Our target is ParE, a plasmid stabilization system protein from Capnocytophaga.

Here is the target sequence we work with: METEYLVLWTAEAKIQYNDILLFWAENNNSPKYAISLNRQVETILDTLRYFPKIGTIYLEEKNIRRIVILRNFSMYYRIIEAEKEVQIITFVDNRSNPKKLKF

And here is our starting minibinder, 92 residues long: MSLLERFLGFIRGRDPEVEAYPPPAEVARILEDAIDYVRAFDERYGDDPSPEEWREALRVFREAIRVYNRWYRENREARQAAAREAARRRRQ

Structure prediction before any mutation:
Amino acid sequence: METEYLVLWTAEAKIQYNDILLFWAENNNSPKYAISLNRQVETILDTLRYFPKIGTIYLEEKNIRRIVILRNFSMYYRIIEAEKEVQIITFVDNRSNPKKLKF
Amino acid sequence: MSLLERFLGFIRGRDPEVEAYPPPAEVARILEDAIDYVRAFDERYGDDPSPEEWREALRVFREAIRVYNRWYRENREARQAAAREAARRRRQ
């Protein structure tokens, strides 16, 4: 049986994610898009628990990968093999003001 | 379940770190007060609130989320230690 990875969020990534959900609920005058985004994210988190390497390699020497969600959102995560952890380190809306990523 | 309840549930989410290290009673109460507000709001306005009504409901959510995010940031180490301990027990 495959070993489950513990999926953790940095505080920064979790706050970014919650703010994005609130922004789209406000912008659209409806929670529907935020709900759809969250369902996709939860599915991805469940997948990462057993298949952490599904994301595209973004920064190989730091073991950082990227997944694009709903065409417009990027989730960046690091795999820590020694601890069997996946750490979500950044979550961004690609249409927002570009921000220099720091890893 | 109303759209507003689903949205608030999504903010709280299924988070193993929070399951292993839940927020203190004061923070939890603020979140629950926001949920109670949403339920009363839904009973009054149903599933299709006007833009003005929706903005008012989101104002309540934003305040609760600000408190939650502060707790989440300030307690990262303890929260992650608890989640790692819980995961270690499941692997054994």

The site on ParE runs from strand residues such as Leu6, Leu8 and Glu85, along a helix bearing Lys14, Leu22 and Glu26, and around a loop to Pro31 and Ile35. The binder covers it mainly with its first and fourth helices. Every structure here is computed, and every verdict on binding is a prediction from a modeled interface, with nothing measured. We compare each mutant with the reference, meaning the best design so far.

## Mutant 1: I65L

We begin in the binder's fourth helix, where Ile65 rests against target Leu22. Basically, I65L pushes predicted binding upward, and we keep it. The leucine only grazes target Asn18 and Leu22, but binder Arg62 now lies against Leu22 and hydrogen bonds to its backbone. The benefit may come from letting that neighbor settle.

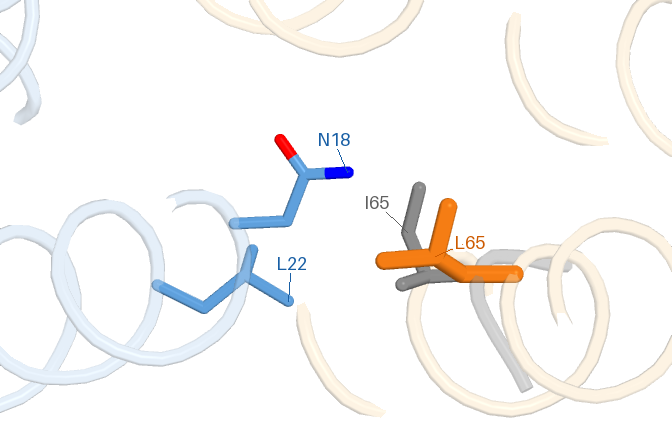
I65L beside target Asn18 and Leu22, with the old side chain gray, the new one orange and target residues blue. Here and below, any dashes link polar atoms that lie close in one sampled model; the text goes by what most predictions agree on, which may be fewer bonds.

## Mutant 2: R84E

Farther along that helix, Arg84 touches target Leu6 and forms a salt bridge with Glu85. We score the R84E mutant, and the predicted verdict is strongly detrimental. The glutamate finds no lasting partner, and two hydrogen bonds to the target backbone disappear elsewhere. Reversing the charge probably turns attraction to Glu85 into repulsion. Arginine stays.

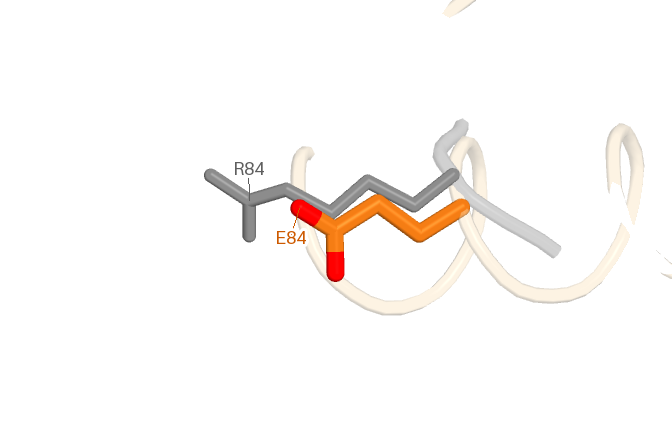
R84E, with the old binder laid onto the new pose and no target residue near enough to draw.

## Mutant 3: W54Y

Early in the fourth helix, Trp54 lies against target Ala25, Asn29, Ser30 and Pro31, hydrogen bonding to the Ala25 backbone. Introduced into the reference, W54Y produces a predicted gain in binding, and we carry it forward. Tyrosine preserves those contacts and adds a bond to the Ser30 backbone, while binder Ile11 reaches target Asn18. The smaller ring may fit this loop more comfortably.

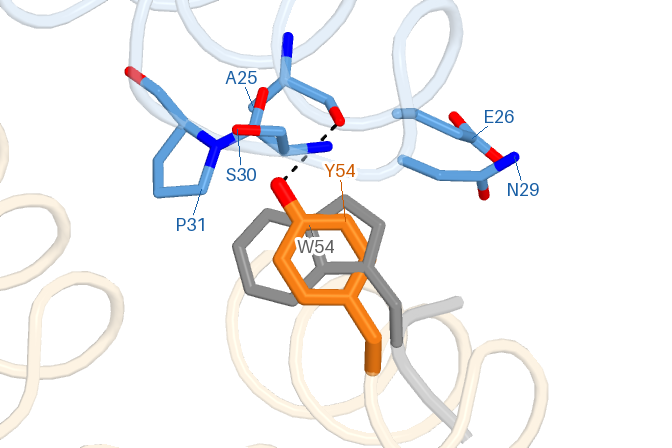
W54Y with target Ala25, Glu26, Asn29, Ser30 and Pro31.

## Mutant 4: F10M

Over in the binder's first helix, Phe10 leans on target Ile35. F10M moves modeled binding upward and joins the reference. Methionine touches both Ile35 and target Asn38, plausibly because a flexible chain follows the helix surface better than a rigid ring.

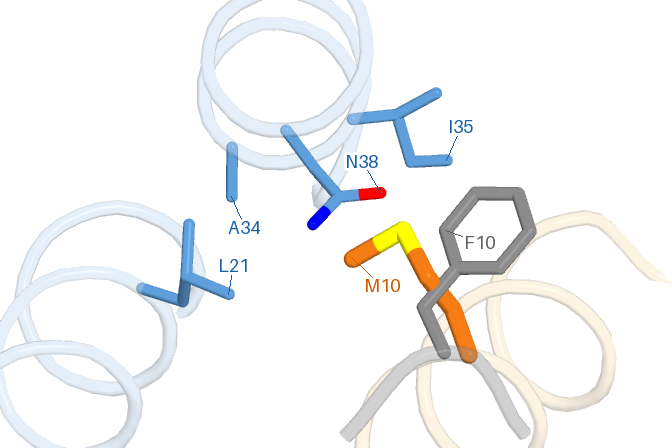
F10M with target Leu21, Ala34, Ile35 and Asn38.

## Mutant 5: L4F

In the same helix, binder Leu4 just brushes target Pro31. When we score L4F, the computed verdict is detrimental, so leucine stays. Phenylalanine makes the same glancing contact, which leaves the loss unexplained.

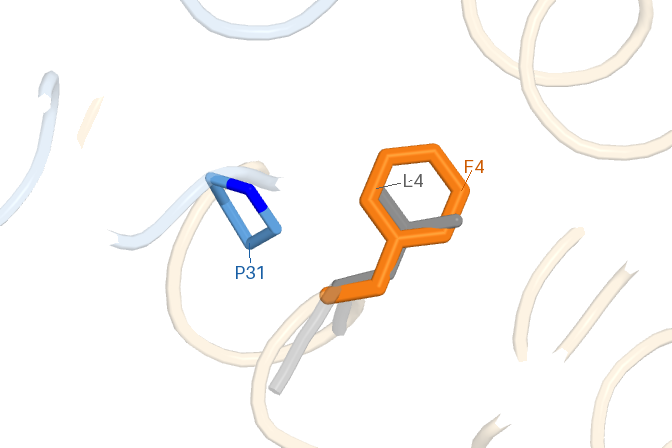
L4F beside target Pro31.

## Mutant 6: R84Q

We return to binder Arg84, with its contact to target Leu6 and its salt bridge to Glu85. Placed in the reference, R84Q produces a large loss in predicted binding, and we discard it. Glutamine still hydrogen bonds to Glu85, but nearby contacts with target Leu6, Leu8 and Trp9 drop away. Neutral and negative replacements both suffer, suggesting that arginine's positive charge and reach matter.

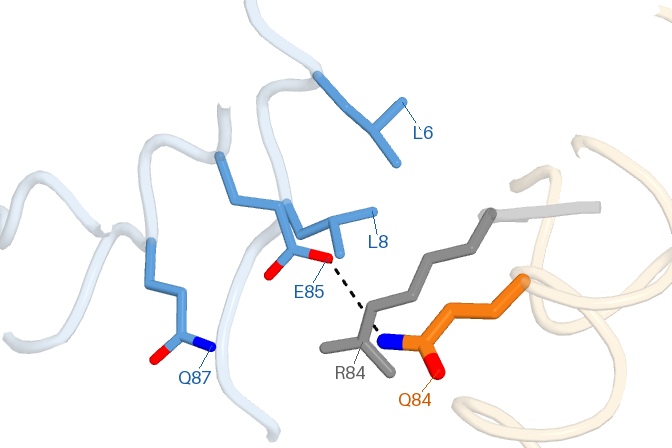
R84Q with target Leu6, Leu8, Glu85 and Gln87.

## Mutant 7: R90D

Near the binder's C terminus, Arg90 skims target Glu4. Basically, R90D pushes predicted binding nowhere, and the reference stands. Aspartate makes no stable contact with the target. Presumably this position is too peripheral for its charge to count for much.

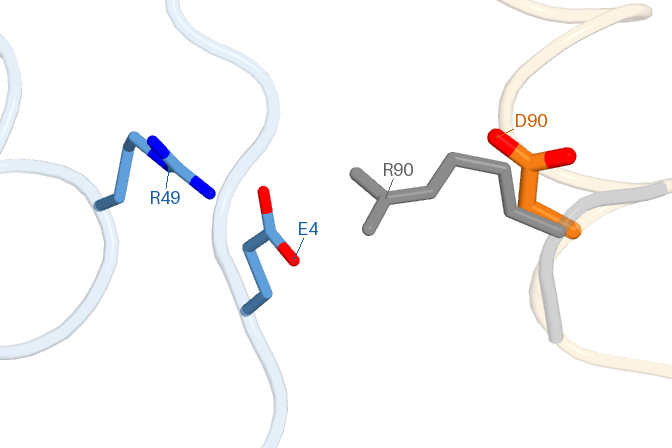
R90D with target Glu4 and Arg49.

## Mutant 8: F61I

Binder Phe61, in the fourth helix, sits against target Leu22. We score F61I, and the prediction is sharply detrimental, so we retain the ring. Isoleucine loses hold of the target, and contacts shift around the binder's first helix, with Phe7 leaving target Ile35 and Ile11 leaving target Leu21. The shorter, branched side chain probably cannot fill the space or support the surrounding packing.

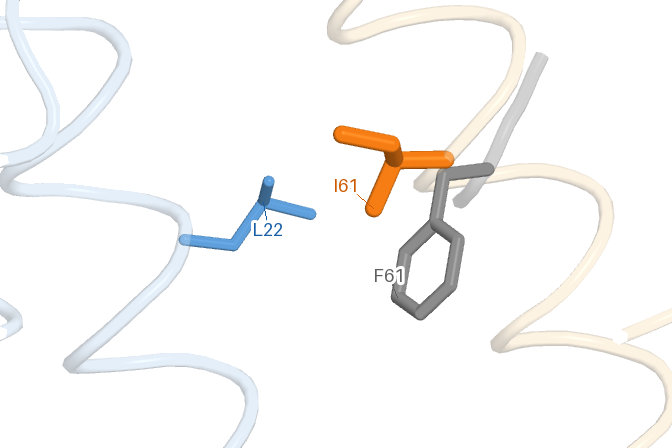
F61I beside target Leu22.

## Mutant 9: Y54L

Binder Tyr54 covers target Ala25 and Asn29 through Pro31, bonding to the backbone at Ala25 and Ser30. Introduced into the reference, Y54L produces no net change in modeled binding, and tyrosine stays. Leucine touches only target Asn29, which binder Pro51 now also meets. So those hydrogen bonds look dispensable, and tyrosine's earlier advantage may owe more to shedding tryptophan's bulk.

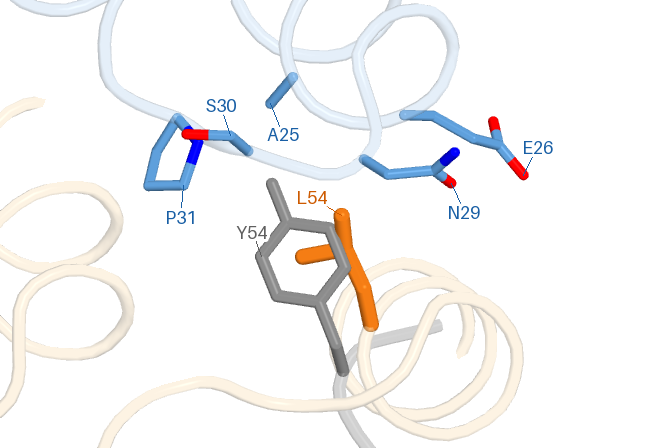
Y54L with target Ala25, Glu26, Asn29, Ser30 and Pro31.

## Mutant 10: R76E and Q80Y

Now two edits arrive together in the fourth helix, where Arg76 has no regular target partner and Gln80 touches target Leu8. R76E and Q80Y push predicted binding upward, and we keep both. Glu76 meets target Thr10 and bonds to the Ala11 backbone. Tyr80 lies on target Leu8 and Trp9 and bonds to the backbone of Trp9 and Thr10. Securing this strand-to-helix junction probably helps, though this mutant alone cannot divide the credit.

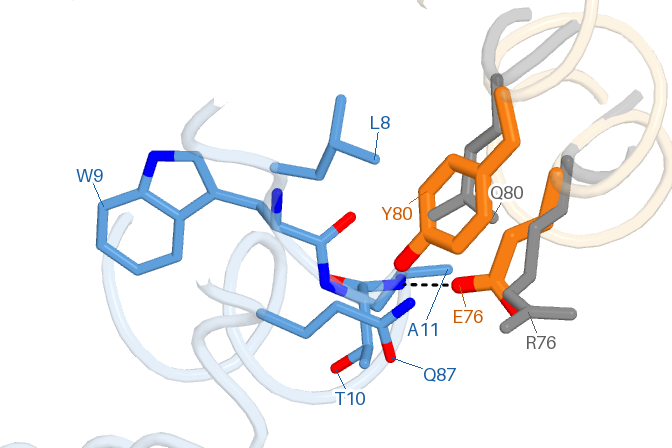
R76E and Q80Y with target Leu8, Trp9, Thr10, Ala11 and Gln87.

## Mutant 11: L58R

Binder Leu58, also in the fourth helix, nestles against target Ala25 and Glu26. Scoring L58R gives a strongly detrimental prediction, and we set it aside. Arginine gains a salt bridge to Glu26 but leaves Ala25, while binder Phe7 loses target Ala25 and Pro31. The new charge pair apparently cannot repay the disturbed hydrophobic packing.

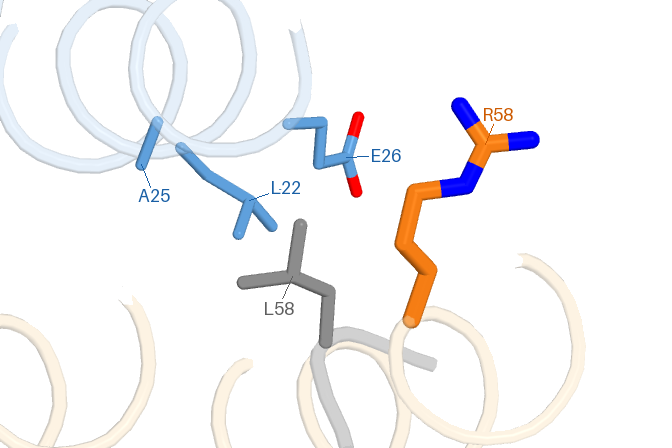
L58R with target Leu22, Ala25 and Glu26.

## Mutant 12: D15E and A83P

Asp15, in a binder loop, forms a salt bridge with target Lys14, while Ala83, in the fourth helix, grazes target Leu6 and Leu8. Added to the reference, D15E and A83P produce a large predicted loss in binding, and neither is kept. The bridge to Lys14 disappears, and Pro83 brushes only Leu8. Proline lacks the backbone hydrogen a helix needs, making it a natural suspect, but neither edit is isolated here.

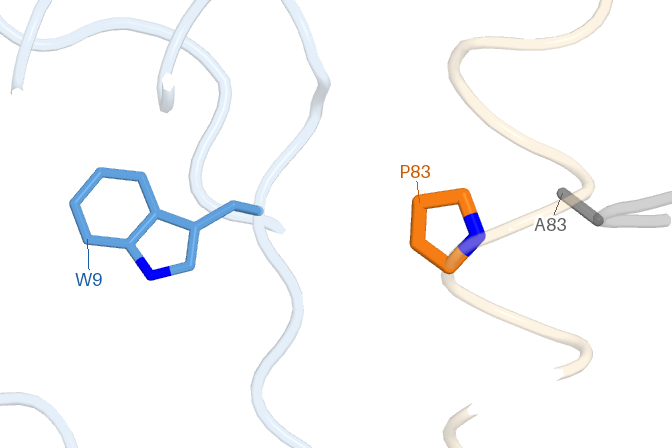
A83P near target Trp9, with the old binder laid onto the new pose.

## Mutant 13: R6L and Y80Q

Arg6, in the binder's first helix, has no persistent target contact, while binder Tyr80 engages target Leu8 through Thr10. Together, R6L and Y80Q leave computed binding about where it is, so the reference holds. Binder Leu6 picks up target Pro31, Ala34 and Ile35 as binder Leu3 lets go of that area. Gln80 retains Leu8 and the bond to the Trp9 backbone. The edits could be canceling, or each could matter little.

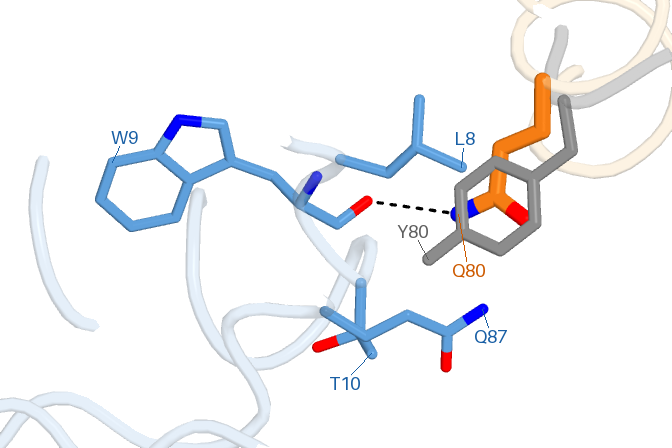
Y80Q with target Leu8, Trp9, Thr10 and Gln87.

## Mutant 14: Y80Q

Here we replace only binder Tyr80, with its contacts along target Leu8, Trp9 and Thr10. We score Y80Q, and the predicted verdict is inconsequential, so tyrosine remains. Glutamine holds Leu8 and the Trp9 backbone and adds a hydrogen bond to target Gln87. Since undoing Q80Y makes so little difference, R76E probably supplies most of that pair's gain.

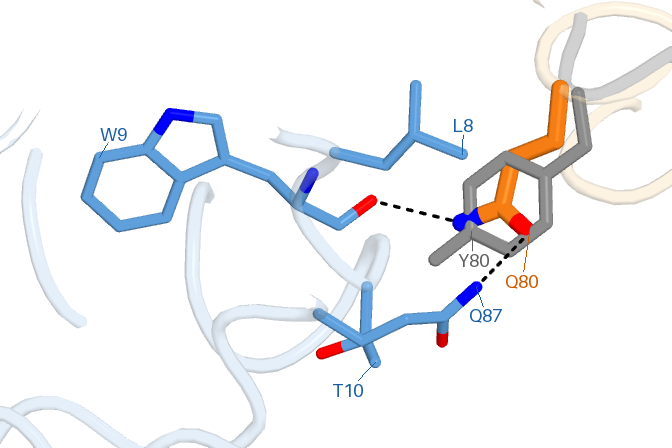
Y80Q beside target Leu8, Trp9, Thr10 and Gln87.

## Mutant 15: N69E

Midway along the fourth helix, Asn69 rests on target Ile15. In the reference, N69E produces no net change in predicted binding, and we leave it out. Glutamate keeps Ile15 and hydrogen bonds to target Asn18, but it also approaches the target's negatively charged Asp19. Repulsion, along with lost contacts at target Leu22, may offset the new bond.

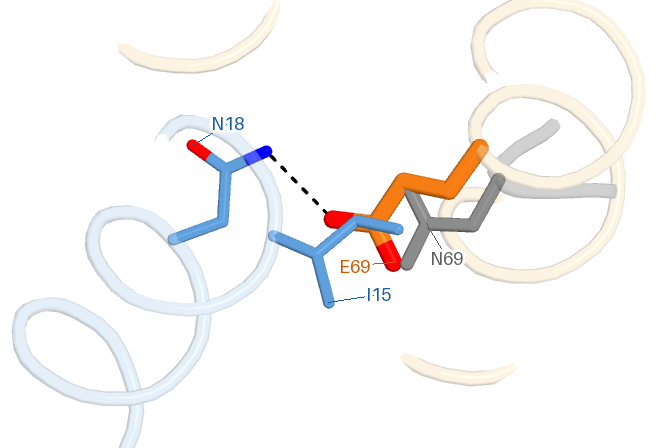
N69E with target Ile15 and Asn18.

## Mutant 16: R6L

What about editing only binder Arg6, which has no firm contact with the target? Basically, R6L takes modeled binding nowhere, and arginine stays. The leucine again reaches target Pro31, Ala34 and Ile35, while binder Leu3 gives up target Lys32 and Ile35. The first helix seems to trade one set of contacts for another.

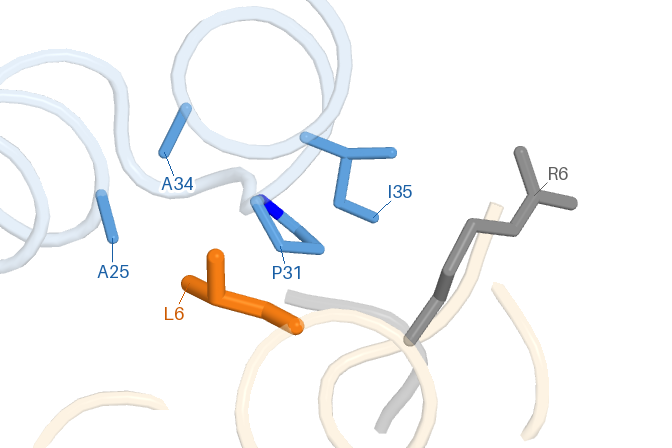
R6L with target Ala25, Pro31, Ala34 and Ile35, the old binder laid onto the new pose.

## Mutant 17: D15S

Back in the binder's loop, Asp15 pairs with target Lys14. We score D15S, and the computed verdict is inconsequential, leaving the reference unchanged. Serine has no lasting target contact, so this salt bridge appears expendable, perhaps because water competes for it. That strengthens our suspicion of proline in the D15E and A83P pair, without proving it.

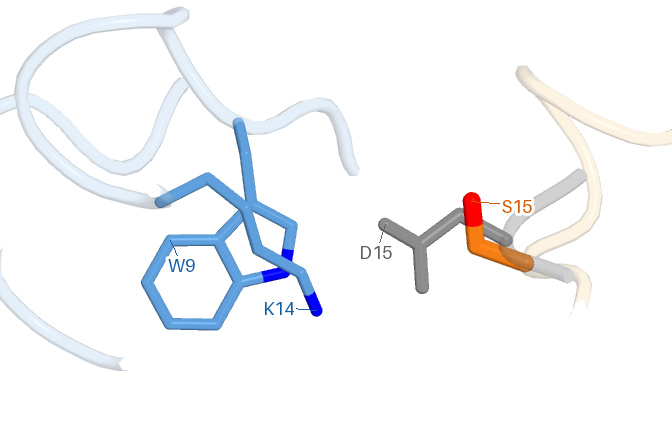
D15S with target Trp9 and Lys14.

## What ParE asks of a binder

The best design is mutant 10, which carries F10M, W54Y, I65L, R76E and Q80Y. It is predicted to bind far better than the start, with a confidently modeled interface.

Its sequence is: MSLLERFLGMIRGRDPEVEAYPPPAEVARILEDAIDYVRAFDERYGDDPSPEEYREALRVFREALRVYNRWYRENEEARYAAAREAARRRRQ

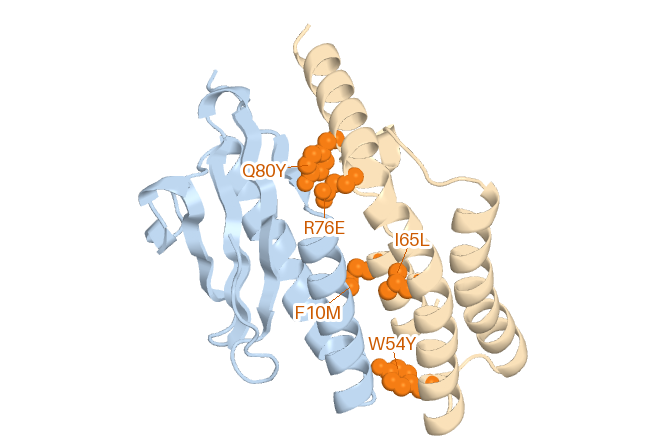
The whole final complex, with the target pale blue, the binder pale orange and side chains that differ from the start as orange spheres.

So what do the predictions favor? Around target Leu22 and Ala25, they favor hydrophobic packing, with the binder supplying an aromatic ring at 61 and leucines at 58 and 65. Binder Phe7 and Ile11 share that surface, though we have no edits to test them. At binder position 10, flexible methionine is preferred to phenylalanine, and at 54, tyrosine is preferred to tryptophan, with leucine doing about as well as tyrosine.

Toward the target's strands, the predictions favor binder Arg84 opposite target Glu85, and probably binder Glu76 against the backbone of target Ala11. Binder position 80 accepts tyrosine or glutamine, while 6, 69 and 90 tolerate the replacements we see, and 15 tolerates serine.

They argue against removing the binder's positive charge at 84, shortening 61 to isoleucine, putting arginine at 58 or phenylalanine at 4, and, with less certainty, placing proline inside the fourth helix.